Sequence changes in a minibinder against a peroxiredoxin

The target is a thioredoxin-dependent peroxiredoxin from Flavobacteriia.

Target sequence: MKIGDICPEFEGINQFNQSIRSKELIRKKYLVIFFYPKDFTPGCTVEVCGFRDNYEQLKALNCEVIGISADSVSRHHSFSQKYNLNYHLLSDSKKEIRKMFKVPTHLFGIIPGRVTYVIDLEGKICGINNSLSDAHSHIKFAINSVKN

Starting binder sequence: QKFYESEDGAKEILKILRKLRKQKIDTPEGIKKFLKENGYPADEGYVYILADLLDDDYYEKLAKAFQ

All structures and binding outcomes here are computed predictions, and none was checked by experiment.

1. The first variant was Y4F/E5Q/E44H. In a binder loop, Y4 lay against the target's H106, L107 and L132, and E5 hydrogen-bonded to H106, while E44 in helix 3 grazed target H136. The variant was predicted to bind more weakly than the start. F4 made a backbone hydrogen bond with L107 and H44 stayed peripheral, but Q5 lost the bond to H106, a possible cause of the decline.

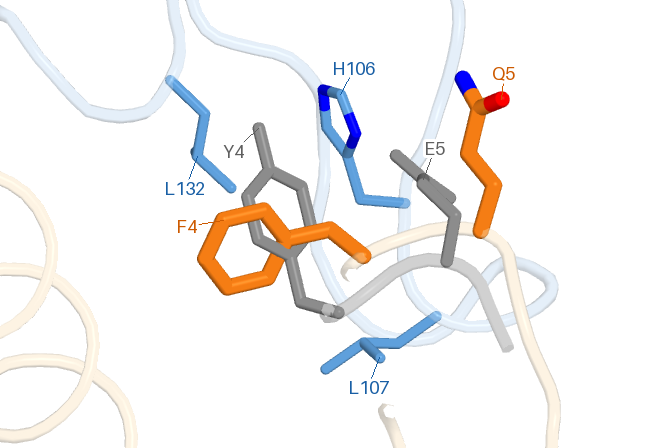
Y4F and E5Q beside target H106, L107 and L132, with old side chains gray, new ones orange and target residues blue. In every panel, a dashed line is a polar contact in that particular model; some don't hold up in repeat predictions, and the text doesn't count them.

2. Y48D/D52Y/K61R altered helices 3 and 4. Binder Y48 covered target P42 and V46, and K61 rested on target I110. Binder D52 touched the target's T41, hydrogen-bonded to its G43 backbone and formed a salt bridge with its R114. Predicted affinity fell sharply. The pose shifted, with D48 taking over the G43 and R114 interactions and Y52 moving to P37, K38, I111 and P112; R61 stayed on I110. This pocket seemed to attract a carboxylate even at the cost of displacing the binder.

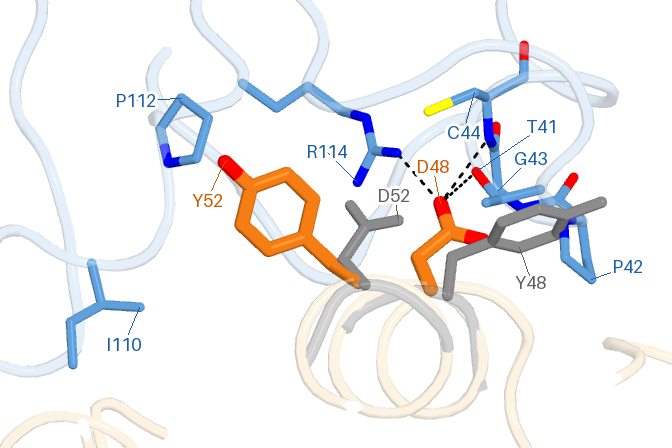
D52Y and Y48D near target T41, G43 and R114, with the old binder overlaid on the new pose.

3. E7F replaced a helix 1 glutamate that only brushed target F108. Expected affinity was essentially unchanged. The new ring settled against F108, but binder E5 lost its packing on target H106, perhaps offsetting the gain. The starting design remained the running best.

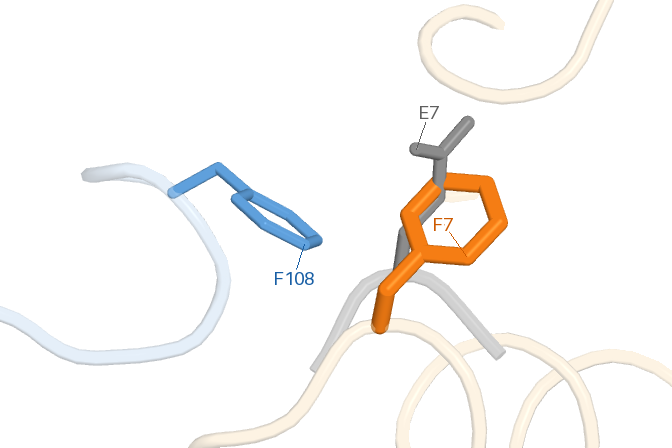
E7F beside target F108.

4. E5D shortened the loop residue bonded to target H106. This mutation was expected to enhance affinity and became part of the running best. D5 kept the H106 interactions and added a hydrogen bond to the backbone of target L107. The shorter, less flexible side chain may have held its carboxylate in place more readily.

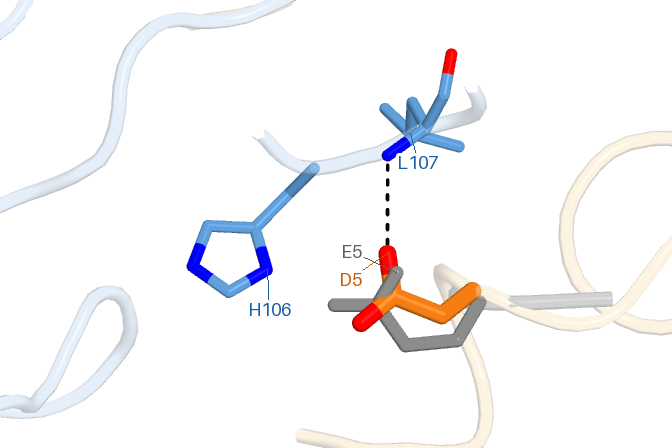
E5D beside target H106 and L107.

5. Next came G45Q/D52E/D55E. Binder G45 in helix 3 skimmed target S133, D52 sat between target G43 and R114, and D55 in the following loop paired with target K38. The variant was predicted to bind much more weakly than the running best. Q45 hydrogen-bonded to target S133 and D134, and both glutamates retained their salt bridges. However, E52 bonded to T41 instead of the G43 backbone, suggesting that the right charge was insufficient without the right reach.

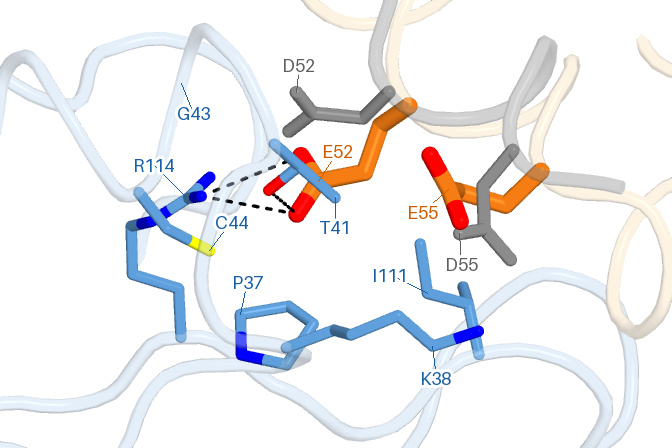
D52E and D55E among target K38, T41, G43 and R114.

6. In I31V/Y58F/A65R, binder I31 in helix 2 had no lasting target contact. In helix 4, Y58 hydrogen-bonded to the target's P37 backbone and lay against P37, K38, I111 and P112, while A65 grazed I110. Tighter binding was predicted, and all three mutations were carried forward. F58 gave up the hydrogen bond but stayed on P37, K38 and P112, R65 leaned on I110, and V31 remained off the interface. This largely nonpolar patch apparently did not need the hydroxyl, although no mutation could be credited alone.

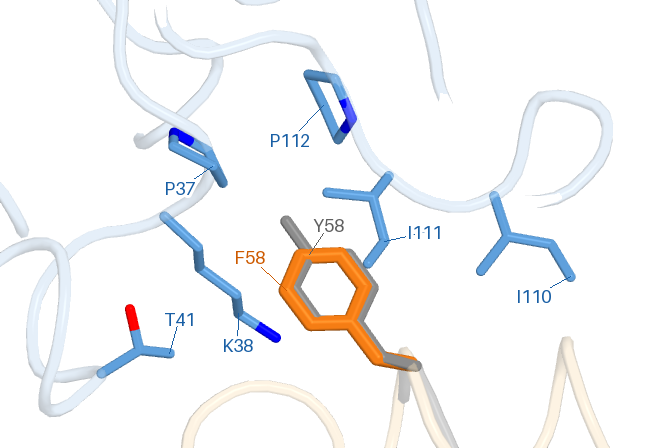
Y58F against target P37, K38, I111 and P112.

7. F3W/S6T/I49L/L62T changed four binder positions. In the loop, F3 had no persistent contact and S6 skimmed target F108; I49 in helix 3 touched target S133, and L62 in helix 4 touched target I110. The variant was predicted to bind about as well as the running best and was not kept. W3 and T6 changed little. L49 reached target L132, but T62 only brushed I110 and binder Y4 left target L107, so gains and losses may have cancelled.

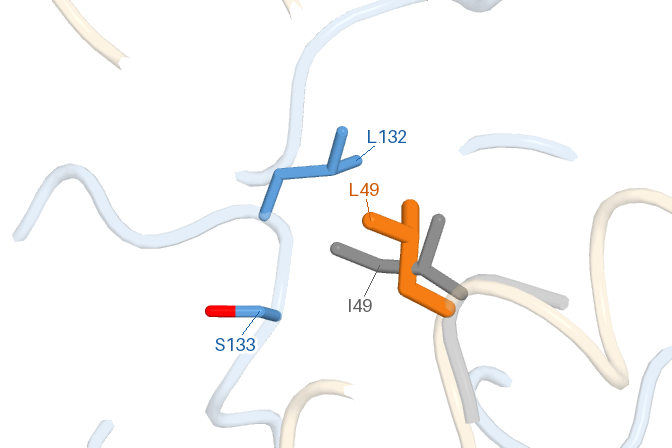
I49L beside target L132 and S133.

8. K33A/I49L/D57E/A63E again changed the isoleucine on target S133. Binder D57 in helix 4 made only glancing contact with target K38, and binder K33 and A63 made no steady contact. This combination was expected to enhance affinity and became the running best. L49 met L132, E57 formed a salt bridge with K38, and binder F58 gained contact with target I110, while A33 and E63 stayed clear. Better hydrophobic contact and the ion pair plausibly helped, but their contributions were not separated.

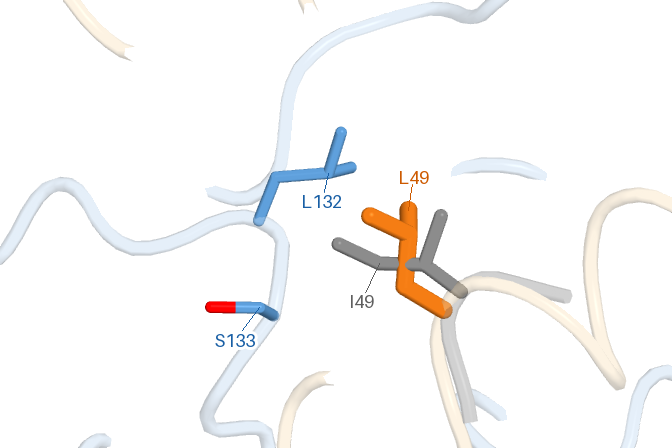
I49L next to target L132 and S133.

9. E57K/F58Y/L62F concentrated on helix 4. Binder E57 paired with target K38, F58 spanned target P37, K38 and I110 to P112, and L62 touched I110. A large reduction in affinity was expected. K57 lost the salt bridge and put a positive charge near K38, a likely penalty. Y58 regained its bond to the P37 backbone but left I110, and F62 reached target L107 as well as I110. Binder D52 and L53 also lost some packing.

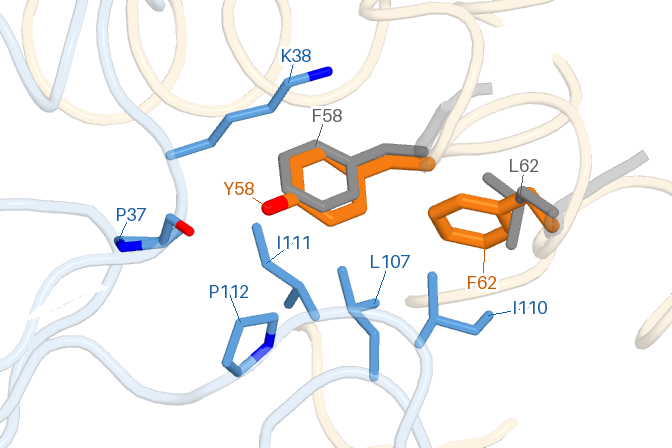
F58Y and L62F near target P37, L107, I110 and P112.

10. L49A trimmed the helix 3 leucine resting on target L132. On its own, this mutation was predicted to weaken binding greatly. A49 touched target S133 instead, and binder Y4 lost its packing on target H106 and L107, as did D5 on H106. The leucine's bulk probably both covered L132 and supported the neighbouring binder loop.

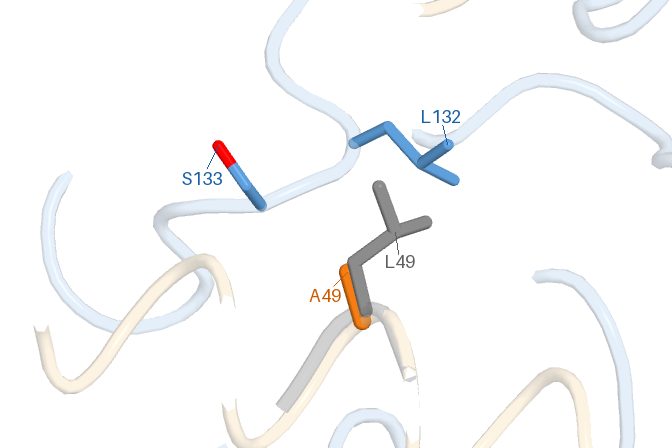
L49A beside target L132 and S133.

11. D5Q put a neutral amide in place of the carboxylate bonded to target H106 and the L107 backbone. It was expected to reduce affinity. Q5 lost those bonds and merely skimmed target H106 and F108. As in the first variant, glutamine seemed a poor substitute, probably because a carboxylate is the stronger hydrogen-bond acceptor.

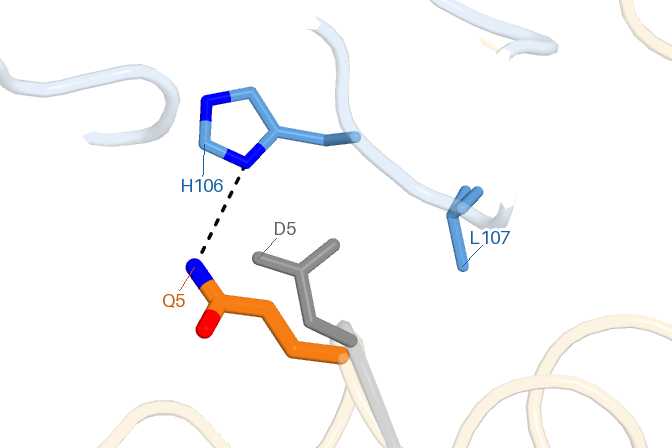
D5Q beside target H106 and L107.

12. Y4W enlarged the loop ring lying on target H106, L107 and L132. Predicted affinity hardly moved, and the tyrosine was retained. W4 preserved these contacts and added target S133, suggesting room for a larger aromatic but little reward for it.

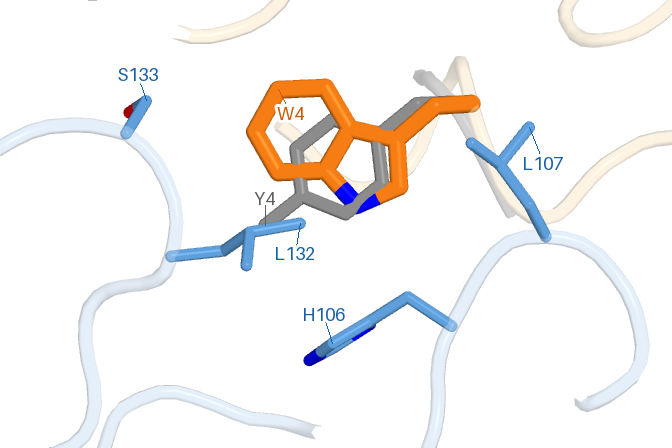
Y4W against target H106, L107, L132 and S133.

13. L49R/D52Y/D55S/F66Y replaced the binder's leucine on target L132, its aspartates paired with target R114 and K38, and its helix 4 phenylalanine on target F108. Far weaker binding was predicted. Y52 hydrogen-bonded to R114 but lost the salt bridge and the bond to target G43. R49, S55 and Y66 made only fleeting contacts, and binder Y4 came away from its patch. Losing ion pairs and hydrophobic packing together probably accounted for the drop.

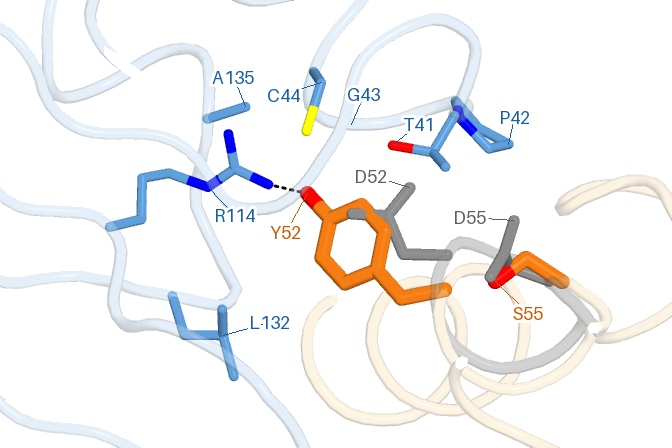
D52Y and D55S with target T41, G43, R114 and L132.

14. In D5E/Y48K/D52E/F66Y, binder D5 had bonded to target H106 and L107, Y48 had covered target P42, G43 and V46, D52 had linked G43 and R114, and F66 had rested on F108. The variant was expected to reduce affinity severely. E5 kept the aspartate's bonds, but K48 abandoned the P42 patch, Y66 loosened from F108 and binder Y4 lost its packing. E52 reached the G43 backbone this time but missed R114, again hinting that glutamate could not satisfy both. Binder K61 also approached the like-charged target K95.

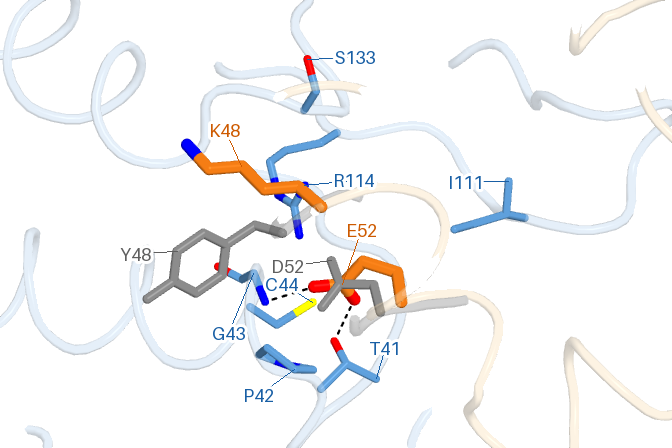
D52E and Y48K near target P42, G43, R114 and S133.

15. S6T/E44T/E60R/L62I mostly concerned the interface edge. Binder S6 grazed target F108, E44 hydrogen-bonded to target H136, E60 had no stable contact, and L62 touched target I110. No clear change in affinity was predicted, so the running best stood. I62 stayed on I110, and T6 and R60 behaved like their predecessors. T44 lost the H136 bond, while binder A10 and F58 left F108 and I110 respectively, suggesting that these contacts were dispensable.

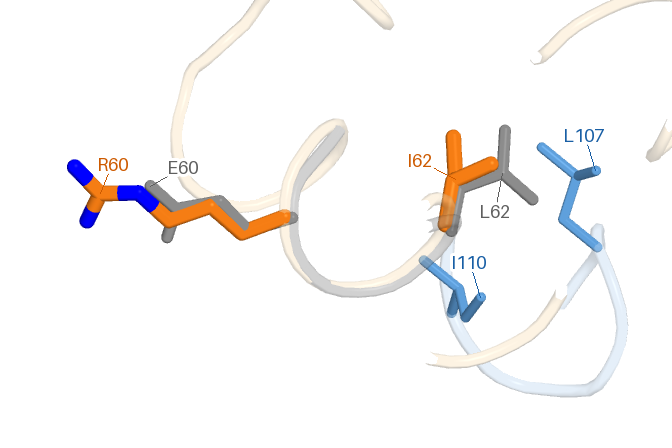
L62I and E60R with target L107 and I110.

16. A10L/Y48F/D52S/L53Q changed binder A10, which sat on target F108, and three helix 3 residues: Y48 on target P42, G43 and V46, D52 at G43 and R114, and L53 on L107 and I111. The variant was predicted to bind far more weakly. No reliable pose emerged, so contacts could not explain the result, though removing the central carboxylate and a hydrophobic neighbour was a plausible cause.

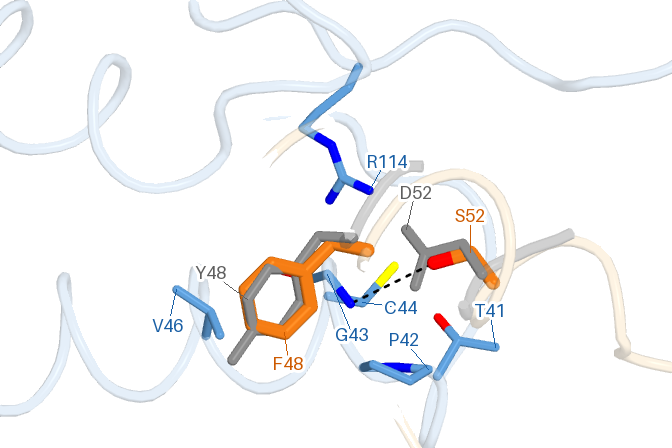
D52S and Y48F with target P42, G43, V46 and R114, in an uncertain pose.

The best design overall was variant 8, carrying E5D/I31V/K33A/I49L/D57E/Y58F/A63E/A65R. It had a confidently modelled interface and was predicted to bind much more tightly than the start.

Final binder sequence: QKFYDSEDGAKEILKILRKLRKQKIDTPEGVKAFLKENGYPADEGYVYLLADLLDDEFYEKLEKRFQ

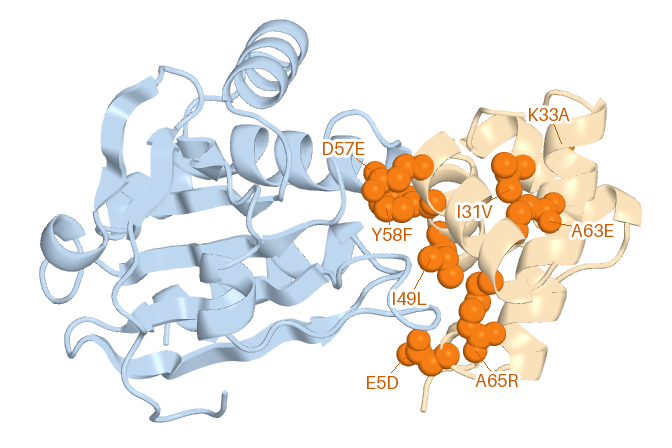
The final complex, with the target pale blue, the binder pale orange and the side chains that differ from the start as orange spheres.

Against this target, the predictions favored acidic side chains at three sites: aspartate at binder position 52 for target G43 and R114, aspartate at 5 for H106 and the L107 backbone, and acids at 55 and 57 for K38. Around these they favored hydrophobic cover, with binder L49 on target L132, an aromatic at 4 on H106, L107 and L132, Y48 on P42 and V46, L53 on L107 and I111, F58 across P37 and I110 to P112, and F66 on F108.

The clearest things to avoid were alanine at binder position 49 and glutamine at 5, each tested alone. Every variant that replaced D52, removed Y48 or put lysine at 57 was also predicted to bind much more weakly, although always alongside other mutations. Larger aromatic side chains at 4 or 7 added contacts without a predicted gain.